Substitutions in an antibody against a Deinococci response regulator

The target is a response regulator transcription factor from Deinococci, possibly just one domain of it. The binder, an antibody Fv, sits on a largely helical site with adjoining strand and loops, where acidic and hydrophobic side chains mix.

Target sequence: MAKKILIADDHALFRIGIRYALNAKKFNVVAEAATGYEAINLALLEQPDLAILDIKMPELDGIAACKEILKYSPNTLIIMLTTFEEPAILLAAKKAGAKACLSKETEIDVLVKKLEDILKYPNYSWFPNIEVPELTNRESQVLKLLVDGLSNKEIAKELSLSPETVKDYLQNIYQKLGVSDRHAASKKSRELGLLMFA

Starting antibody: VH: EVQLVESGGSVVQPGRALRLSCAASGITFKGPLYYWVRQAPGKGLEWLGVILGDSDLKYYADSVKGRFTISRDNSKNTLYLQMNSLRIEDTAVYYCAKEEFEPGTSRKLTFVWGQGTTVTVSS VL: QSVLTQPRSVSGSPGQSVTISCTGTSSSDISKPYVSWYQQHPGKAPKFMIYDDSKRPSGVPDRFSGSKSGNTASLIISGLQAEDEADYYCSSYPTSSPRVFGGGTQLTVL

Here is the predicted structure of the unmutated complex.
Amino acid sequence: MAKKILIADDHALFRIGIRYALNAKKFNVVAEAATGYEAINLALLEQPDLAILDIKMPELDGIAACKEILKYSPNTLIIMLTTFEEPAILLAAKKAGAKACLSKETEIDVLVKKLEDILKYPNYSWFPNIEVPELTNRESQVLKLLVDGLSNKEIAKELSLSPETVKDYLQNIYQKLGVSDRHAASKKSRELGLLMFA
Amino acid sequence: EVQLVESGGSVVQPGRALRLSCAASGITFKGPLYYWVRQAPGKGLEWLGVILGDSDLKYYADSVKGRFTISRDNSKNTLYLQMNSLRIEDTAVYYCAKEEFEPGTSRKLTFVWGQGTTVTVSS
Amino acid sequence: QSVLTQPRSVSGSPGQSVTISCTGTSSSDISKPYVSWYQQHPGKAPKFMIYDDSKRPSGVPDRFSGSKSGNTASLIISGLQAEDEADYYCSSYPTSSPRVFGGGTQLTVL
């Protein structure tokens, strides 16, 4: 029996190309979603063996869709296929229950091999080791406001903290990110993807 | 053939609450996306929110977030819009709509609108 | 502030073709996400006319067609008939935004 696949990506030409290639390779693309909500709805309806999800989709992102799909189609094996490589984004995908994350630039033969591997070893995680600095909730709030361009005084006012306390949070953030000033912290946070879904 | 019928529209004062109903026929609430949409007098259409038929997942437009709640009762095939803290600008015809995919196709869509129910918020 | 721009009105004579445009703004790109089109006669609910940029639902006459080029979607009505006189709305989900409607276009059949 051909394995049932759901493809979820808002880029129509990309989806069409993948569908054609997978159908040629003993897979059955039973559903195509253009949004995260459609992906969840179609997974519930079709109970696919595999789902290939883009991370960035309108209305609901692919990481959130992954979590919801697994609630209602728990035997579906999920692969993220995306342009995002930031470590914090990959970690969120892994924590959401995805089995692998591959670049959209991945050649079709490599993708097919990965799908076959995942079906053969469904309990194995195909993610690399991912290292992302762990910020506390408060540190993340301070970092977000820093990235939005607020001064220490403005951050202090926004969070009902003293400026001295904000300075202490910032020093902890700099140490965890391995940087020495706010410009470098802002740059590093973007490189790691730390605030993409916050 | 799917039909949606809204009800519960009335004239209410600002600050009051009202609950609209959308009765669906010919289906169970499994798998489809349900929307609420409104149209103020002489104005265009505005999406208010969405609920998946078998999920607690909901989304609301910023204009109504925190004031409006979408819910459903699958035993009655009925969708609800609970509207709290109503304002004069909430005066509109309110529609429910259903989006679903045809079984056995990869992406053939149907989208059905109800006939609308009128809410007037005035002092 | 509609993020999808439609002309306020268009007109045509019976038998002619008309085109209704729907354009995203600089902050709302509709080149990737699908566009749908809805027809609304006065006092009536909207009707689903076009989805996925160019597909017709069952029951929609083939004189209605849709296309998209870059950041502009078009609804084309050929062989214009009196009953086509209505308001027409585009809808899409540009750039991480929830779904939105265009401002609507009033079609008058002369």

All structures and binding outcomes here come from computation, not experiment. Numbering is sequential along each chain. Each variant is made from, and compared with, the best design so far, called the template.

1. What does heavy-chain Y34F+Y59D do? Tyr34 has no steady target contact, while Tyr59 in CDR-H2 rests against target Tyr37. Prediction: The pair is expected to help and becomes the template. Phe34 makes no steady contact either, and Asp59 only grazes Tyr37. Heavy-chain Ser106 gains packing against target Glu32, while contacts with target Asn41 and Leu44 are lost. These changes do not explain the gain, and neither substitution can be credited alone.

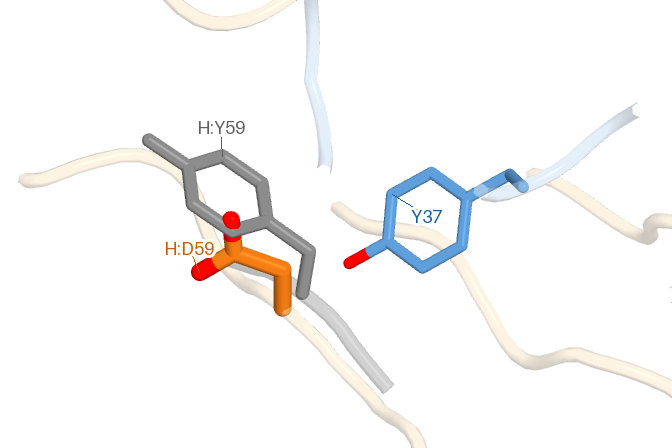
Heavy-chain Y59D beside target Tyr37, with the old side chain gray, the new one orange and the target blue. These views use one predicted model apiece and draw its polar contacts as dashes; the discussion ignores those that don't recur across predictions.

2. Light-chain Arg99 in CDR-L3 forms a salt bridge with target Glu59. What happens with R99Y? Prediction: It is predicted to impair binding severely, and no reliable pose emerges. Neutral tyrosine cannot replace the charge pairing, the likely cause.

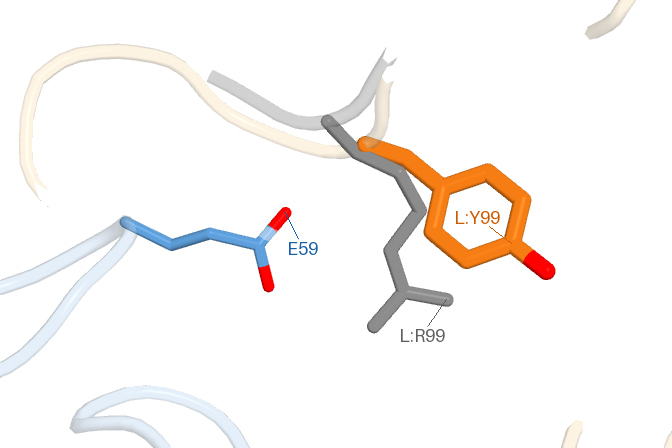
Light-chain R99Y overlaid on the template's pose, with target Glu59.

3. How does heavy-chain D54W+G104D fare? Asp54 in CDR-H2 brushes target Tyr72, and Gly104 in CDR-H3 brushes target Glu46. Prediction: The pair is predicted to be very damaging, leaving the placement uncertain. Tryptophan may be too bulky, or Asp104 may crowd and repel Glu46; the effects cannot be separated.

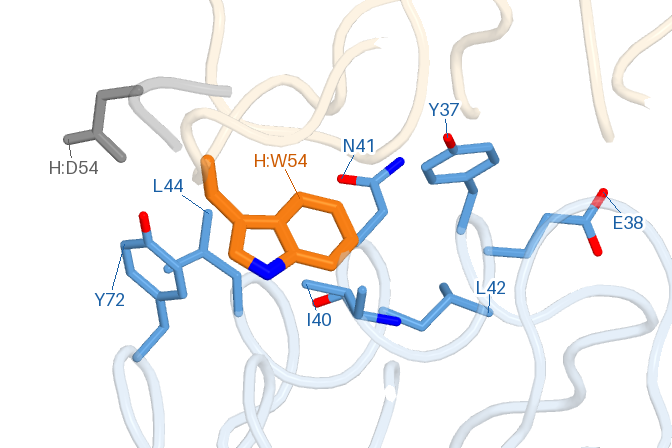
Heavy-chain D54W overlaid on the template's pose, near target Tyr37, Ile40, Leu44 and Tyr72.

4. Heavy-chain Leu57 in CDR-H2 lies against target Tyr37, Leu60 and Glu68. What is the effect of L57I? Prediction: It is predicted to be tolerated, without gain, so the template stands. Isoleucine loses Leu60 but keeps the other contacts, probably enough for a similarly sized hydrophobic residue.

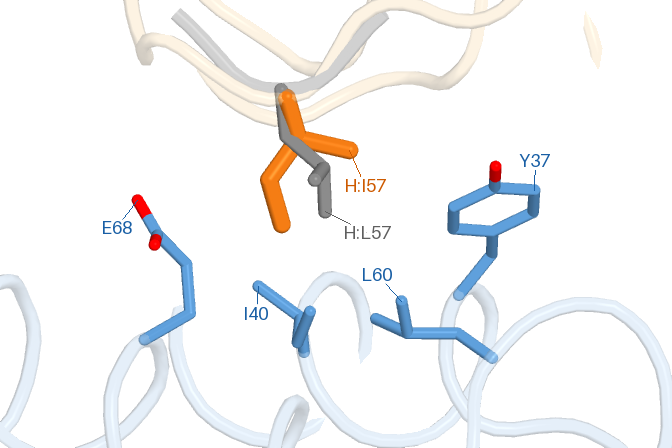
Heavy-chain L57I with target Tyr37, Ile40, Leu60 and Glu68.

5. What about light-chain K32R, in CDR-L1, where the template's lysine leans on target His11? Prediction: This is predicted to improve binding and is carried forward. Arginine keeps His11 and forms a salt bridge with target Asp10, although it nears the like-charged target Lys104. Its long reach and broad charged tip probably suit this loop. Meanwhile, heavy-chain Pro103 meets target Leu45 and the Gly104 backbone bonds to target Glu46, while Ser106 loses a hydrogen bond to target Glu32.

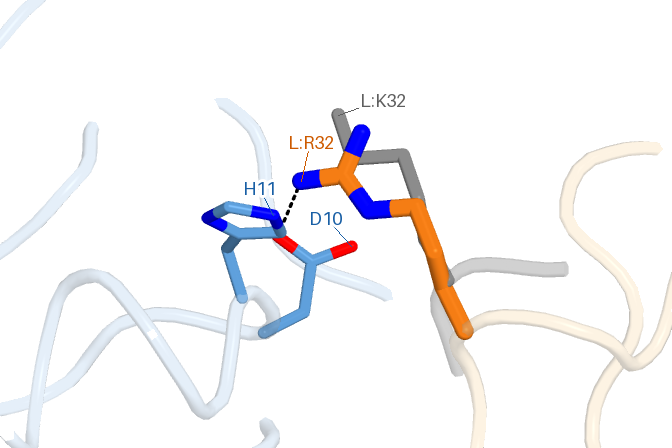
Light-chain K32R with target Asp10 and His11.

6. Heavy-chain Asp54 now rests on target Tyr72. What does D54M change? Prediction: It is predicted to be harmless but no better, and is not kept. Methionine settles on target Leu44 instead. Heavy-chain Gly31 gains a backbone hydrogen bond to target Asn41 and Leu52 packs against target Tyr37, but Gly104 loses its bond to Glu46. The gains and losses may cancel.

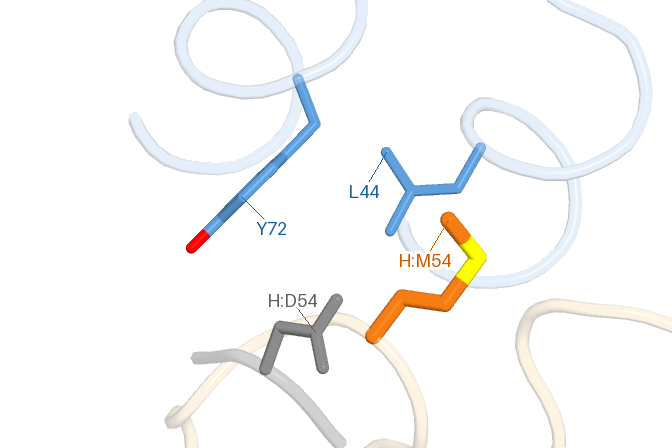
Heavy-chain D54M with target Leu44 and Tyr72.

7. What follows from light-chain R32I+Y93K? Arg32 engages target Asp10 and His11, and Tyr93 in CDR-L3 covers target Thr35, Pro58 and Glu59. Prediction: The pair is expected to hurt and is dropped. Ile32 has no steady contact, and Lys93 retains only Glu59. The antibody shifts, with the heavy chain gaining target Arg19, Asn41 and Tyr72 but losing contacts at Leu42, Leu45 and Glu46. Losing the salt bridge, the aromatic ring or both could be responsible.

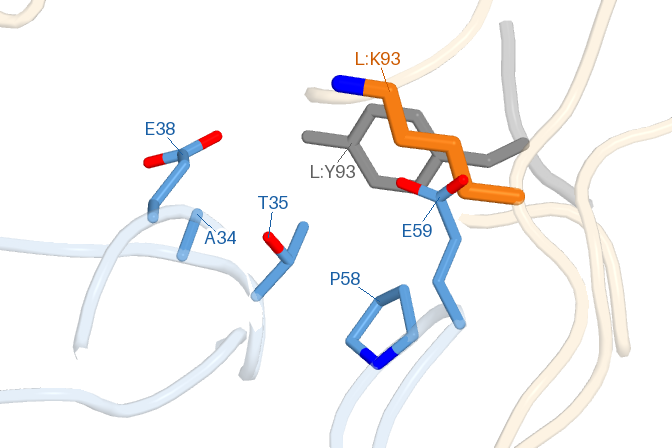
Light-chain Y93K near target Thr35, Pro58 and Glu59.

8. Heavy-chain Arg107 in CDR-H3 forms a salt bridge with target Glu38, lies along target Glu32 and hydrogen-bonds to its backbone, and sits near the like-charged target Arg15. How does R107I do? Prediction: It is predicted to be highly harmful, with no dependable pose. Isoleucine removes any repulsion from Arg15, but losing arginine's polar interactions apparently costs far more.

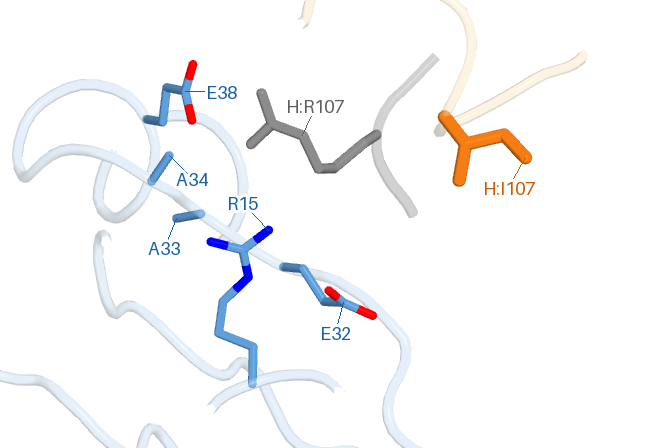
Heavy-chain R107I overlaid on the template's pose, with target Arg15, Glu32 and Glu38.

9. What comes of heavy-chain G31D+S106W? Gly31 in CDR-H1 skims target Asn41 and Leu44, while Ser106 in CDR-H3 skims target Val30, Ala31, Glu32 and Leu42. Prediction: The pair is expected to hurt badly, and the complex cannot be modelled with confidence. Tryptophan may not fit beside the target's strand, though Asp31 could also be to blame.

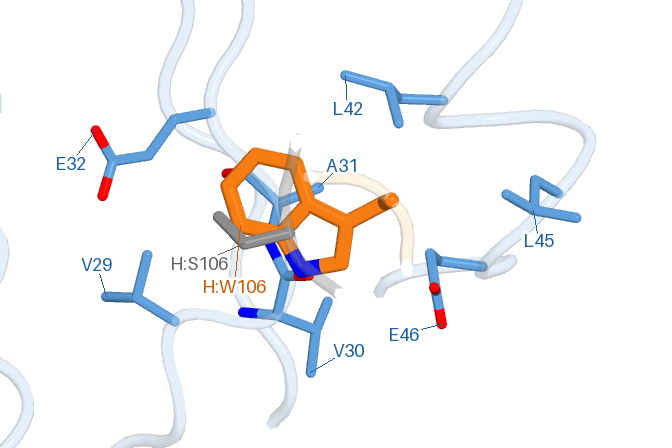
Heavy-chain S106W overlaid on the template's pose, near target Val30, Ala31, Glu32 and Leu42.

10. Heavy-chain Glu102 in CDR-H3 only just reaches target Leu45. Does E102Y matter? Prediction: It is expected to make little difference, and the template is unchanged. Tyrosine finds no steady partner, suggesting that this side chain lies outside the interface. Heavy-chain Gly31 gains a backbone hydrogen bond to target Asn41, without evident benefit.

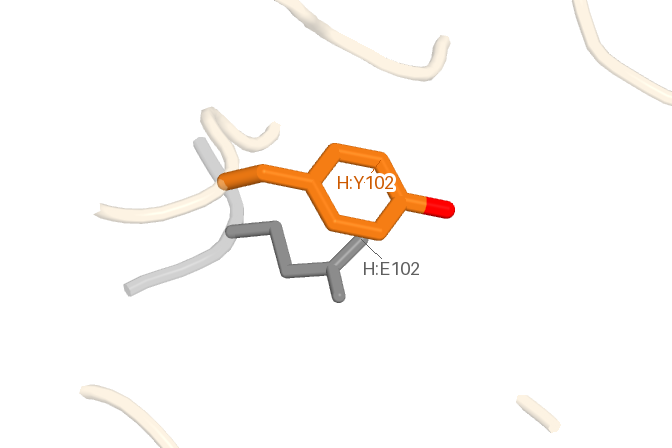
Heavy-chain E102Y, with no target residue near enough to show.

11. How does heavy-chain R107Q + light-chain Y34L perform? Arg107 holds target Glu32 and Glu38, while Tyr34 in CDR-L1 hydrogen-bonds to target Arg15 and contacts target Ala34. Prediction: The combination is predicted to impair binding greatly and yields no trustworthy pose. Glutamine lacks the charge and leucine the hydroxyl. The change at 107 might suffice, so the importance of Tyr34 remains unclear.

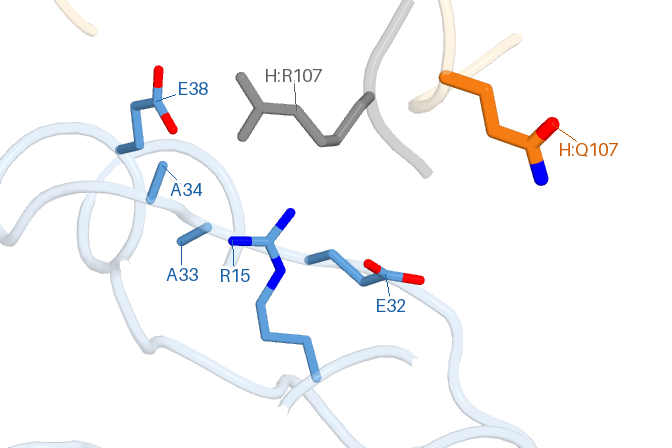
Heavy-chain R107Q overlaid on the template's pose, with target Arg15, Glu32 and Glu38.

12. And heavy-chain R107S alone, replacing the same arginine at target Glu32 and Glu38? Prediction: It too is predicted to be very damaging, with no settled placement. Hydrophobic and neutral polar replacements alike fare poorly, suggesting that this position needs length and positive charge.

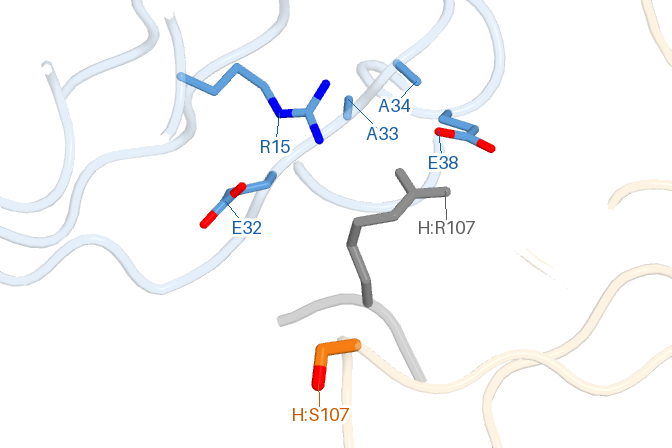
Heavy-chain R107S overlaid on the template's pose, with target Arg15, Glu32 and Glu38.

13. The backbone of heavy-chain Gly104 hydrogen-bonds to target Glu46, and light-chain Tyr93 covers target Thr35, Pro58 and Glu59. What does heavy-chain G104A + light-chain Y93M do? Prediction: A large loss of binding is predicted, and the pose is unresolved. Even a methyl group might disturb a loop shaped by glycine, and methionine lacks tyrosine's flat ring. Neither position is tested alone, so both explanations are tentative.

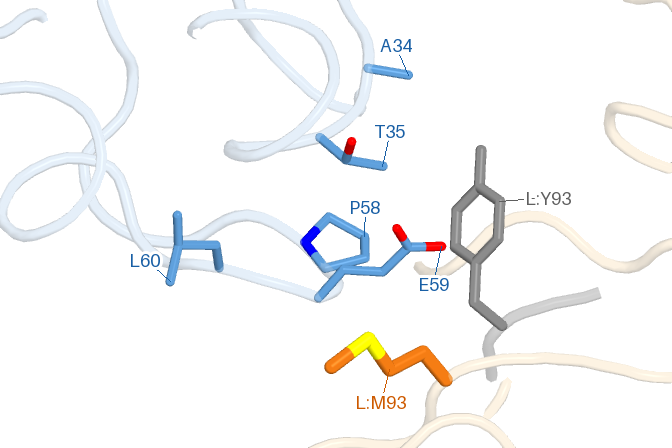
Light-chain Y93M near target Thr35, Pro58, Glu59 and Leu60.

14. What happens with heavy-chain S106G, where serine lightly touches target Val30, Ala31, Glu32 and Leu42? Prediction: It is predicted to be advantageous and joins the template. Gly106 forms backbone-to-backbone hydrogen bonds with Val30 and Glu32. Removing the side chain probably lets the loop nestle against the target's strand, consistent with the poor showing of the tryptophan-containing variant.

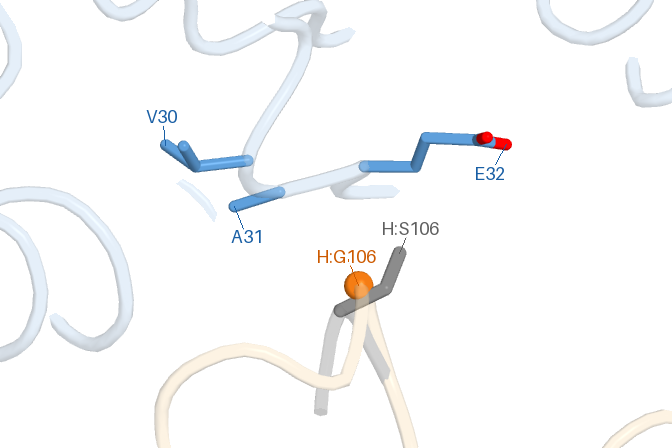
Heavy-chain S106G with target Val30, Ala31 and Glu32.

15. In this template, heavy-chain Asp54 grazes target Tyr72. What does D54G bring? Prediction: It is predicted to be tolerated, with no advantage, and is set aside. Glycine likewise grazes Tyr72. Since aspartate, methionine and glycine perform similarly, this position seems to contribute little.

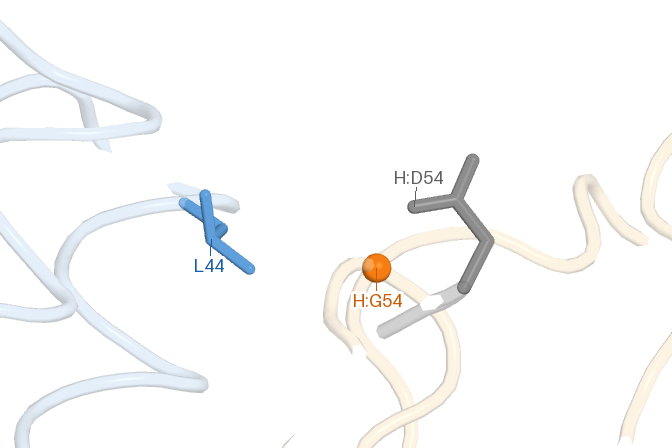
Heavy-chain D54G near target Leu44, with the template overlaid on the variant's pose.

16. Heavy-chain Phe101 in CDR-H3 sits against target Glu38, Asn41 and Leu42. How does F101Y compare? Prediction: It is predicted to be harmful, so phenylalanine stays. Tyrosine keeps only Leu42, perhaps because its hydroxyl finds no room and displaces the ring from the helix.

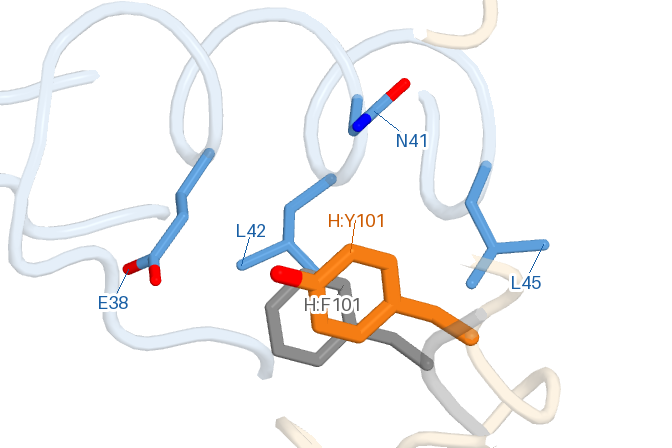
Heavy-chain F101Y with target Glu38, Asn41, Leu42 and Leu45.

17. What does heavy-chain L57I do in the current template, where leucine still contacts target Tyr37, Leu60 and Glu68? Prediction: Again it is expected neither to help nor to hurt, and leucine is retained. Isoleucine keeps only Glu68, suggesting that the exact packing here is not decisive.

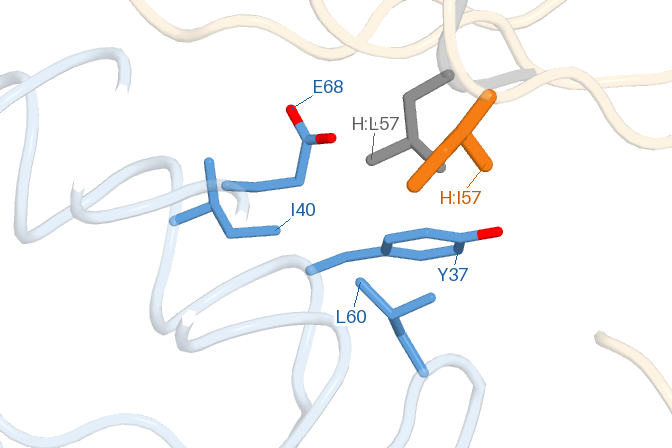
Heavy-chain L57I with target Tyr37, Ile40, Leu60 and Glu68.

The best design is variant 14, carrying heavy-chain Y34F+Y59D+S106G and light-chain K32R. It is predicted to bind far better than the starting antibody, with a confidently modelled interface.

Final antibody: VH: EVQLVESGGSVVQPGRALRLSCAASGITFKGPLFYWVRQAPGKGLEWLGVILGDSDLKDYADSVKGRFTISRDNSKNTLYLQMNSLRIEDTAVYYCAKEEFEPGTGRKLTFVWGQGTTVTVSS VL: QSVLTQPRSVSGSPGQSVTISCTGTSSSDISRPYVSWYQQHPGKAPKFMIYDDSKRPSGVPDRFSGSKSGNTASLIISGLQAEDEADYYCSSYPTSSPRVFGGGTQLTVL

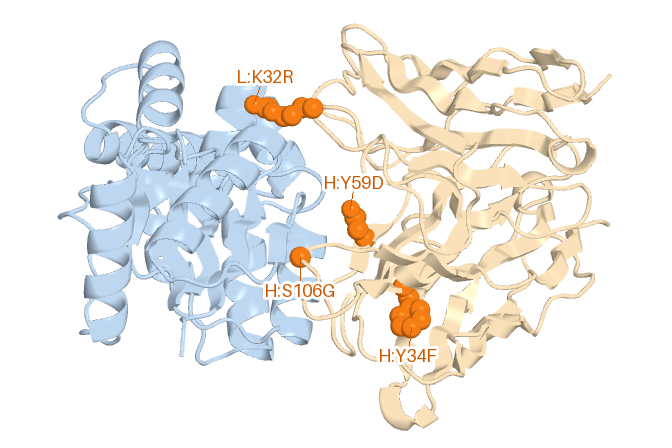
The final complex, with the target pale blue, the antibody pale orange and the substituted side chains as orange spheres.

What does this target want from a binder? The predictions favor arginines facing its acidic residues: heavy-chain 107 at Glu38 and Glu32, light-chain 99 at Glu59, and light-chain 32 at Asp10. In heavy-chain CDR-H3, they favor phenylalanine at 101 against the target helix and glycine at 106 for backbone pairing with Val30 and Glu32. Heavy-chain Gly104 and light-chain Tyr34 and Tyr93 also look worth keeping, though they are changed only in pairs. Hydrophobic heavy-chain residues at 33, 50, 52 and 57 cover target Tyr37 and Ile40, while heavy-chain 54 and 102 allow some variation. The predictions argue against neutral replacements for the arginines, a hydroxyl on heavy-chain Phe101 and, less certainly, added bulk at heavy-chain 104 or 106.